# Designing a minibinder against the flagellar secretion chaperone FliS

The target is the flagellar secretion chaperone FliS from Burkholderiales.

Target sequence: MFAAANPFRTPSFNAQSNAYRQIGVTSAVDGANPHRLVGMLYEGLLESIAEARGALRTGNVEMKCRSVSRAVRIVEEGLKGGLDLQSGGEIAANLSLVYGYVSQRLTMANLQNDDAMLQQCAELIQPLREAWTQIGAAVAAQPLVVNG

Starting binder sequence: DILEELDELIEAAKRMKNFVRKKLKKAKESGDDDDETQALIAALRALLSAFDKVEKKFKKIKKEEEEAAADQ

Folding the sequences together gives this model.
């Protein structure tokens, strides 16, 4: 039931796991179920954005560019690329639009050194990560009451 | 046009909310009280809340863009 509503459940998640391994996430990704994998992508994305913002504040251009590049790859290859547009239906299609906007804004923020754009990206991703965490807890344990 | 793109994103968030609402209504109407059904309901509520927040954030971004354009 829940698996049918999961826009990330596709064979392409295995290909995304290999790409993610190359950026330093190896043993956890190899043993993680698809839910854990997506959770790690959200956390990595938020961490990369936070690193980019810190680097921007300290004038560390090289770190900022590396951090934004990592964030863009997580969005494009991990989150957006992991969507099952054929069987994920309306949810997958609409999430793809949201992820595309985030990727575009991350790239623009990097070019313009715009901290507010980086903050906007994190604020769009945060509620998705929170819901994903709550979904995992609800599936693995007692039902949770969600207070918005 | 940035405002048109933001309108499309707001509508995308609304479509995701509507989809989740329909699934939530169906799950509640089943009448099943088992753990799997309750877990599904909790997951759908979490998604609805998240998509509502995404919609509100795009609306805020759009309002900021409209204010910037008016200041030109």
């Amino acid at each position: 039931m829940f698996a049918a509503a999961n826009p990330f459940r596709t064979p392409s998640f295995n290909a995304q796991s290999n790409a993610y391994r190359q950026i330093g996430v190896t043993s956890a990704v190899d043993g993680a179920n698809p839910h854990r994998l997506v959770g790690m992508l959200y956390e990595g994305l938020l961490e990369s954005i936070a690193e980019a913002r810190g680097a921007l504040r300290t004038g560390n251009v090289e770190m900022k560019c590396r951090s934004v590049s990592r964030a863009v790859r997580i969005v494009e290859e991990g989150l957006k690329g992991g969507l099952d547009l054929q069987s994920g239906g309306e949810i997958a299609a609409n999430l793809s639009l949201v992820y595309g906007y985030v990727s575009q804004r991350l790239t623009m923020a990097n070019l313009q050194n715009d901290d507010a754009m980086l903050q906007q990206c994190a604020e769009l991703i945060q509620p998705l990560r929170e819901a994903w965490t709550q979904i995992g807890a609800a599936v693995a344990a007692q039902p949770l009451v969600v207070n918005g | 046009d940035i405002l048109e793109e933001l309108d499309e994103l707001i509508e995308a968030a609304k479509r995701m909310k509507n989809f989740v609402r329909k699934k939530l209504k169906k799950a509640k109407e089943s009448g099943d009280d088992d753990d799997e059904t309750q877990a599904l309901i909790a997951a759908l509520r979490a998604l609805l809340s998240a998509f509502d927040k995404v919609e509100k954030k795009f609306k805020k971004i759009k309002k900021e863009e409209e204010e910037a354009a008016a200041d030109q």

Every structure and binding outcome described here is computed from models of the complex rather than measured.

## L9I and F51Y

The complex between the target and the L9I/F51Y variant is predicted to be less tight than the starting complex. In the original binder, Leu9 on the first helix rests against target Leu97 and Tyr101, while Phe51 on the second meets target Ile91 and Leu128. The variant cannot be placed reliably. Isoleucine's branch near the backbone or tyrosine's hydroxyl may fit these nonpolar sites poorly. The starting design stays.

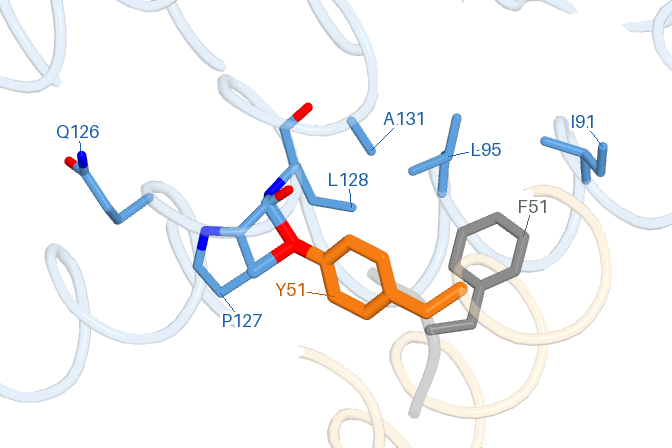
F51Y near target Ile91, Leu95 and Leu128, with the old side chain gray, the new one orange and target residues blue. Only one of the repeated predictions is pictured each time, with dashes for its possible hydrogen bonds; the discussion ignores those that don't recur across predictions.

## R15T and A43M

With R15T and A43M present, the binder's predicted hold stays about the same. Binder Arg15 touches target Glu90 and hydrogen-bonds to Asn94; threonine keeps only the Glu90 contact. Binder Met43, like the alanine before it, leans on target Ile135. The hydrogen bond seems dispensable, unless the larger methionine offsets its loss. Neither change is kept.

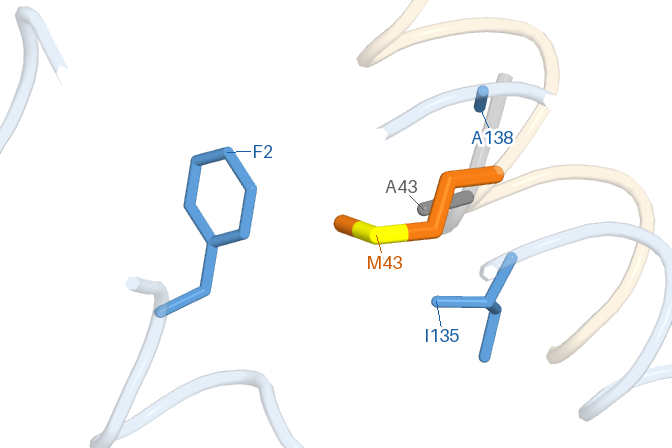
A43M beside target Phe2, Ile135 and Ala138.

## L9R and S49T

Here L9R and S49T are examined. Predicted binding is diminished, and the variant has no dependable position on the target. Binder Ser49 has no lasting target contact, so suspicion falls on position 9, where arginine brings a charge to leucine's hydrophobic site by target Leu97 and Tyr101. Both changes are dropped.

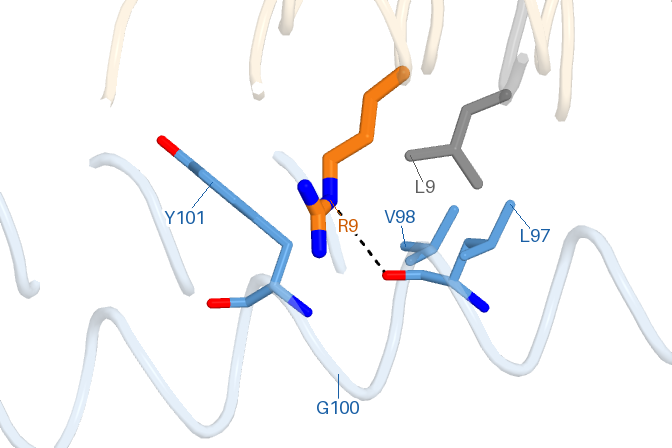
L9R near target Leu97, Val98 and Tyr101.

## A39P, A43V and K57Q

The variant with A39P, A43V and K57Q is predicted to bind about as tightly as the best design so far. On the binder's second helix, proline shifts position 39 from target Ala138 to Gln142, and Val43 preserves the contact with target Ile135. Binder Gln57 still lies along target Glu123 and Leu124 but lacks lysine's salt bridge to Glu123, suggesting that this charge pair is not essential. The starting design remains.

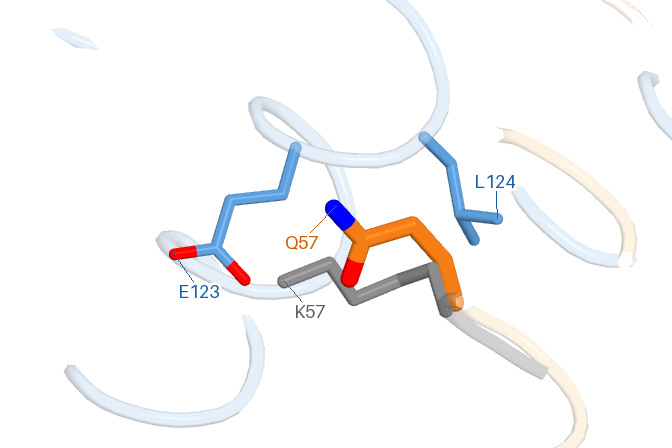
K57Q alongside target Glu123 and Leu124.

## D35G and A46I

Provided D35G and A46I are present, the binder's hold is expected to tighten greatly. Binder Ala46 touches target Ala131 and Gln134; isoleucine also reaches Ile135, plausibly filling hydrophobic space that a methyl group leaves open. Binder Gly35 grazes target Gln142, whereas the aspartate had no stable partner.

Farther along, binder Lys57 gains target Pro127 as binder Ala50 draws away from it, binder Ile61 gains target Leu124, and binder Glu65 forms a salt bridge with target Arg105. The second helix may be seated better overall, though neither change can take sole credit. Both are carried forward.

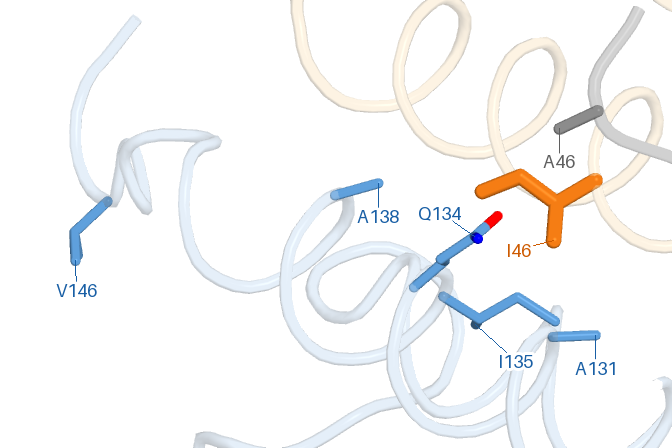
A46I among target Ala131, Gln134, Ile135 and Ala138.

## I2H, L9I and I46T

With I2H, L9I and I46T, predicted binding is sharply diminished, and the arrangement of the complex becomes uncertain. Binder Ile2 only skims target Tyr101 and Arg105, but binder Leu9 now fits against target Leu97, Val98 and Tyr101. Reshaping that leucine could be costly, as could setting threonine's hydroxyl at position 46, next to target Ile135. None is retained.

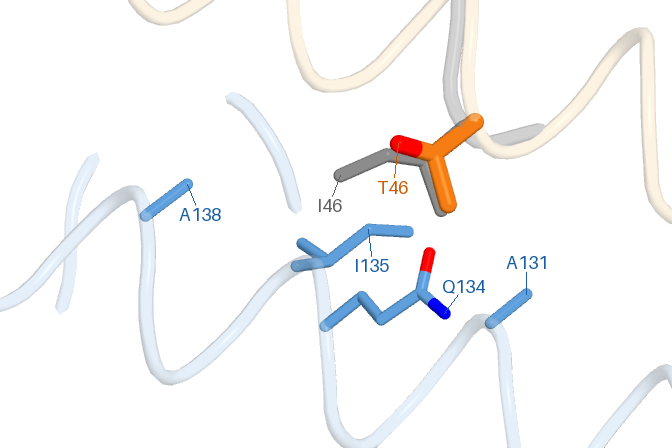
I46T near target Ala131, Gln134 and Ile135.

## M16F, F51Y and F58N

The M16F/F51Y/F58N variant is predicted to bind far less tightly than the best design so far, with no trustworthy placement. Binder Met16 normally meets target Ile91, Asn94 and Leu95, and binder Phe58 covers target Val98, Tyr101 and Leu124. A rigid ring at 16, a hydroxyl at 51 and a small amide at 58 could each disrupt this largely hydrophobic core. All are discarded.

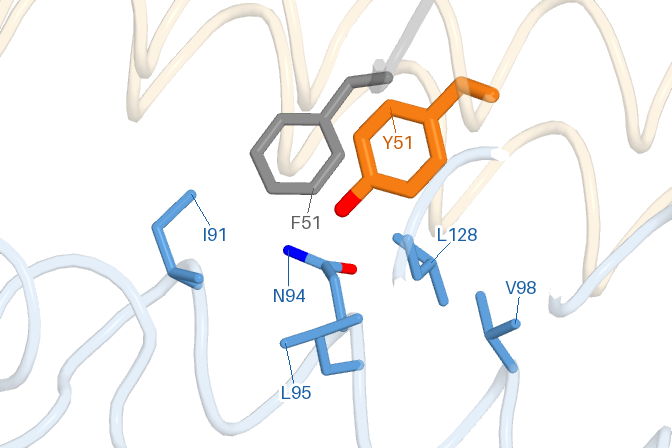
F51Y, overlaid on the earlier design's pose, near target Ile91, Leu95 and Leu128.

## I46N, A50F and I61T

Given I46N, A50F and I61T, the binder's predicted hold loosens greatly, and its position is unresolved. Polar side chains replace binder Ile46, by target Ile135, and binder Ile61, by target Gln120 and Leu124, probably sacrificing hydrophobic contact. Binder Ala50 lightly brushes target Pro127 and Ala131, where a phenyl ring may not fit. The changes are set aside.

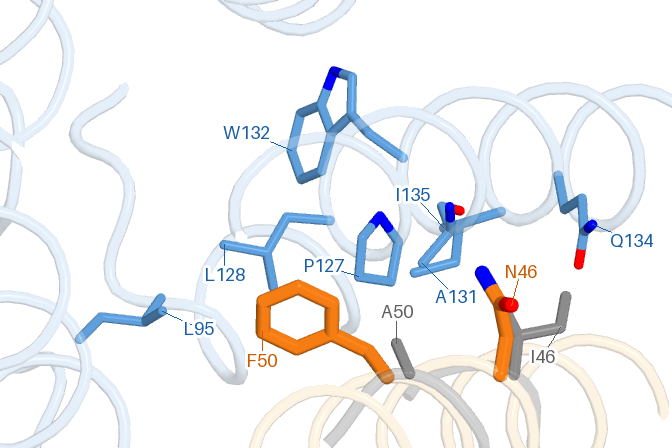
I46N and A50F, overlaid on the earlier design's pose, near target Pro127, Ala131 and Ile135.

## R15N, M16W and F19Y

Here R15N, M16W and F19Y are combined. Predicted binding is much diminished, and no convincing complex emerges. Binder Met16 and Phe19 flank target Ile91, so bulky tryptophan and an added hydroxyl may crowd that spot. Asparagine also replaces binder Arg15, which hydrogen-bonds to target Asn94, although the earlier threonine variant tolerated losing that bond. The combination is not adopted.

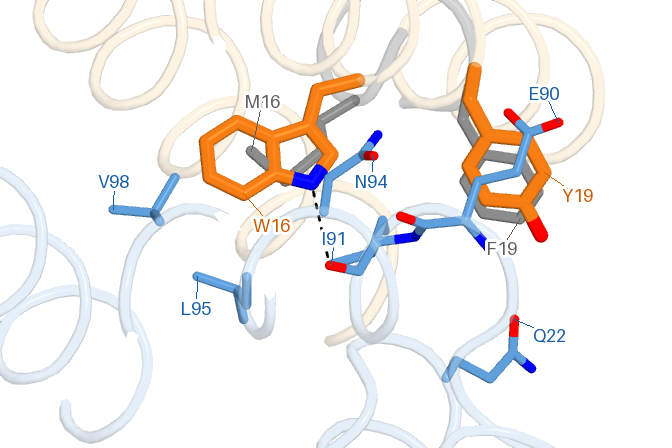
M16W and F19Y near target Glu90, Ile91, Asn94 and Leu95.

## I2V, F51W and E64M

The complex with the I2V/F51W/E64M variant is predicted to be far less tight than that of the best design so far. Binder Trp51 keeps target Leu128 but trades Ile91 for Leu95 and Val98. Binder Met64 cannot make glutamate's hydrogen bond to target Gln120, and binder Val2 falls out of contact. Target Glu90 loses binder Phe19 while gaining a salt bridge to binder Arg15. The new contacts apparently do not repay those lost, and nothing is kept.

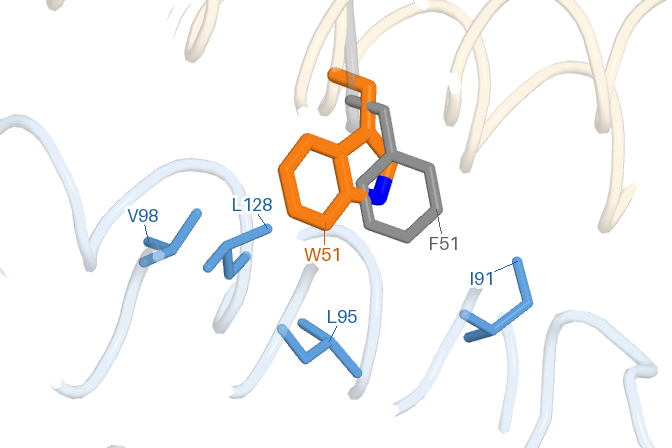
F51W among target Ile91, Leu95, Val98 and Leu128.

## A42Y, A50W and E65Y

With A42Y, A50W and E65Y, the binder's hold is expected to loosen greatly, and its docking is uncertain. Binder Ala42 just reaches target Ala138, as binder Ala50 does target Pro127 and Ala131. Such light contact need not mean there is room for large rings. Tyrosine at 65 also gives up the charge that pairs with target Arg105. All three are dropped.

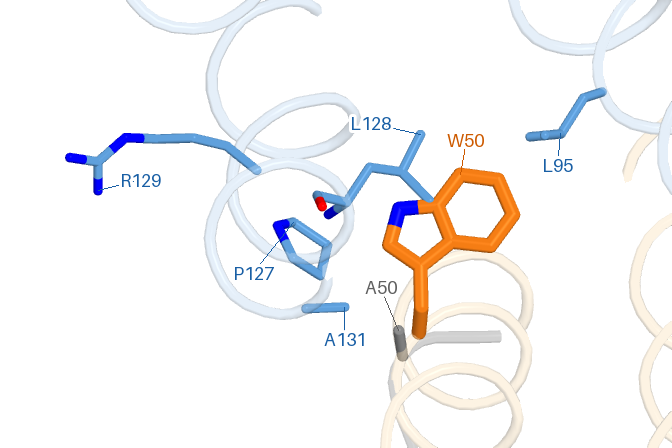
A50W, overlaid on the earlier design's pose, near target Pro127, Leu128 and Ala131.

## E5K and F19H

When E5K and F19H are introduced, predicted binding is strongly diminished. Binder Glu5 lies against target Tyr101, which lysine hardly reaches. Binder His19 keeps phenylalanine's partners, target Glu90 and Ile91, but its smaller, polar ring probably covers the isoleucine less well. The hydrogen bond from binder Glu64 to target Gln120 also disappears. Neither change stays.

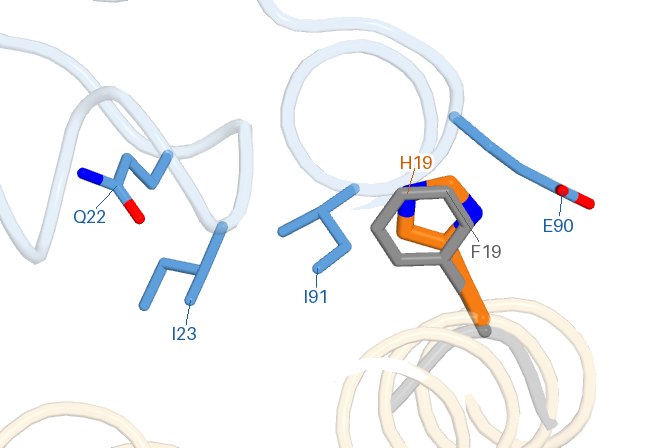
F19H beside target Glu90 and Ile91.

## E36L, F51H and K60E

The E36L/F51H/K60E variant is predicted to bind far less tightly than the best design so far, and cannot be positioned with confidence. Binder Glu36 only grazes target Asn18, and binder Lys60 has no regular partner. The likeliest cause is therefore polar histidine replacing binder Phe51 by target Ile91 and Leu128, though the charge reversal at 60 may contribute. The variant is discarded.

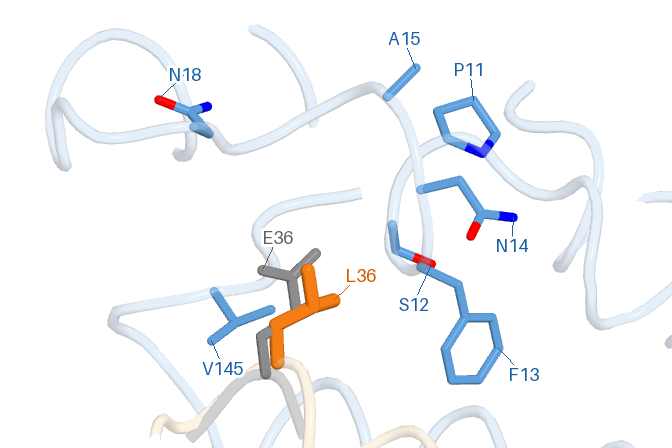
E36L near target Phe13, Asn14 and Asn18.

## L6M, E8L and V54L

Provided L6M, E8L and V54L are present, the predicted hold loosens markedly. Binder Met6 keeps leucine's contact with target Tyr101, and position 8 stays off the interface. Binder Leu54, however, meets target Leu124 instead of valine's partner, Leu128. Binder Arg15 loses target Asn94, and binder Glu64 loses its hydrogen bond to target Gln120. The longer side chain at 54 may nudge the binder out of position. None is carried forward.

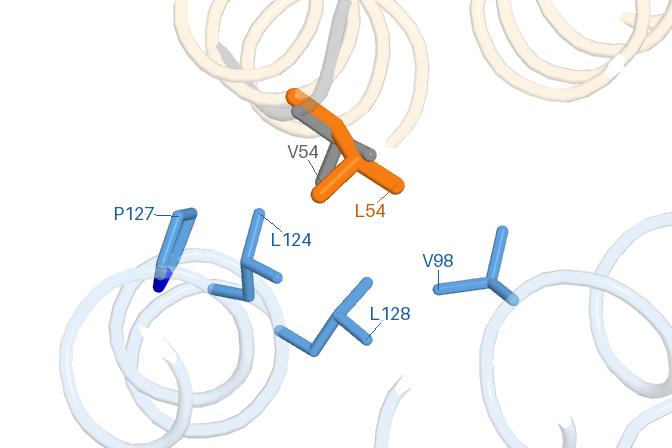
V54L among target Val98, Leu124 and Leu128.

## L6A, I46V and F51E

Here L6A, I46V and F51E are examined, and predicted binding is greatly diminished. Binder Ala6 no longer reaches target Tyr101, while Val46 retains isoleucine's partners. Binder Glu51 abandons target Ile91 and Leu128 to hydrogen-bond with Asn94, which loses binder Ala12 and Arg15. Binder Ile2, Val20 and Gln38 gain target Arg105, Ile91 and Gln142, respectively, but these contacts seem poor compensation for the missing hydrophobic side chains. The changes are not kept.

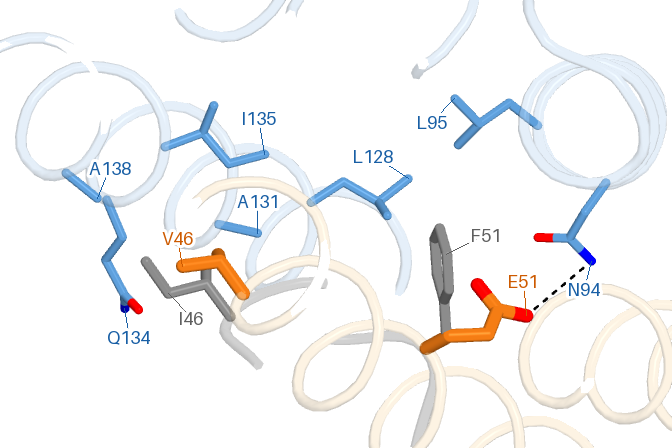
I46V and F51E near target Asn94, Leu128, Ala131 and Ile135.

## M16F, K57W and E65Y

The complex with the M16F/K57W/E65Y variant is predicted to be far less tight than that of the best design so far, and its geometry is unsettled. Rings replace flexible binder Met16, by target Ile91 and Leu95, and binder Lys57, along target Glu123, Leu124 and Pro127. Crowding is plausible, as is a cost from removing binder Glu65's pairing with target Arg105. All are set aside.

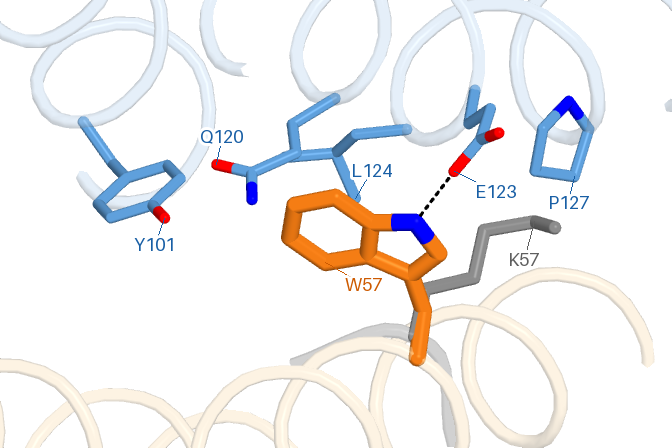
K57W near target Glu123, Leu124 and Pro127.

## E5S and E36D

With E5S and E36D, the binder's hold is expected to loosen greatly. Both side chains shorten: binder Ser5 loses target Tyr101, and binder Asp36 loses a faint contact with target Asn18. As with E5K, poorer coverage of Tyr101 may matter, but these small differences do not fully explain so large a drop. Neither is adopted.

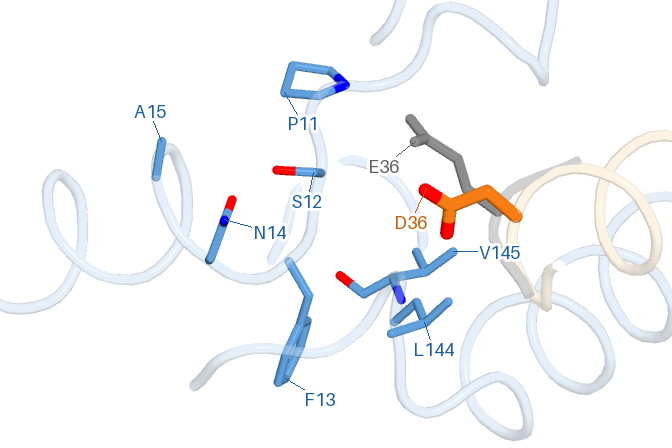
E36D near target Phe13, Asn14 and Val145.

## D7S, R15N and K57T

When D7S, R15N and K57T are combined, predicted binding is enhanced. Binder position 7 remains off the interface. Binder Asn15 merely brushes target Glu90 and Asn94, without arginine's hydrogen bond. Binder Thr57 keeps target Glu123 and Leu124 but lets go of Pro127, and binder Lys60 now forms a salt bridge with Glu123. Shortening residue 57 may free that glutamate for its new partner, though no change is tested alone. All three are carried forward.

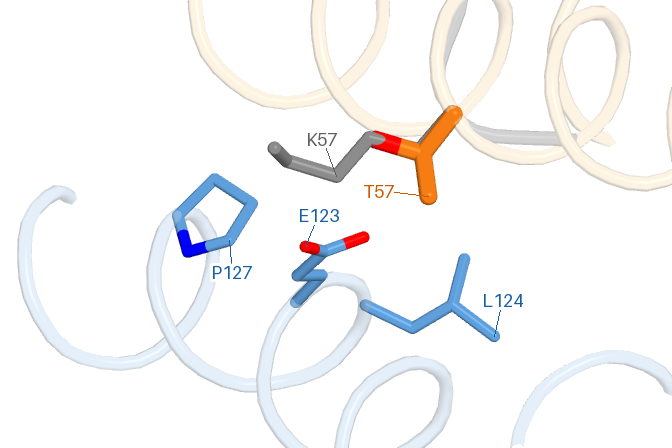
K57T beside target Glu123, Leu124 and Pro127.

## A12E and F51I

The A12E/F51I variant is predicted to bind far less tightly than the best design so far. Glutamate moves binder position 12 from target Asn94 to hydrophobic Leu97, an unpromising neighbor for a charge. Binder Ile51 loses both target Ile91 and Leu128, suggesting that a nonpolar side chain also needs the right reach here. Binder Leu9 loses target Val98, and binder Met16 loses target Leu95. Both changes are dropped.

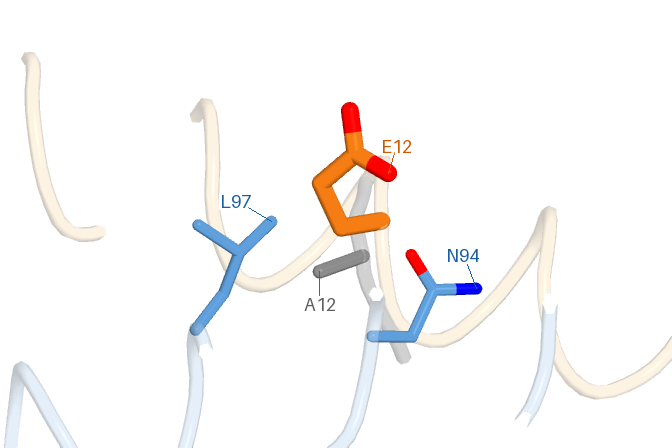
A12E near target Asn94 and Leu97.

## The final design and what FliS wants from a binder

The best design overall carries D7S, R15N, D35G, A46I and K57T. It is predicted to bind far better than the starting design, through a confidently modeled interface.

Final binder sequence: DILEELSELIEAAKNMKNFVRKKLKKAKESGDDDGETQALIAALRILLSAFDKVEKTFKKIKKEEEEAAADQ

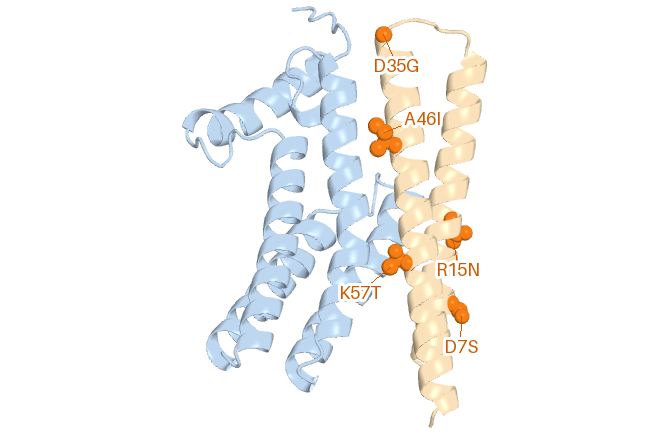
The final complex, with the target pale blue, the binder pale orange and side chains that differ from the start as orange spheres.

The predictions favor two helices that cover the target's hydrophobic surface with closely fitted side chains. Because changes come in groups, individual preferences are inferences. On the binder's first helix, Glu5, Leu6 and Leu9 cover target Tyr101, small Ala12 sits against target Asn94, and flexible Met16 and aromatic Phe19 flank target Ile91.

On the second helix, the predictions favor isoleucine at 46 against target Ile135, supported by binder Ala43 and Leu47. Binder Phe51 and Val54 cover target Leu128, while binder Phe58 and Ile61 cover target Leu124. Every variant replacing Phe51 fares worse, whether the substitute is larger, smaller or more polar.

The edges appear more forgiving. Short polar side chains serve at binder positions 15 and 57, while binder Lys60 and Glu65 pair with target Glu123 and Arg105. The predictions weigh against charged or polar substitutions in the hydrophobic core, shortening the side chains around target Tyr101, and placing large rings at binder positions 16 and 50.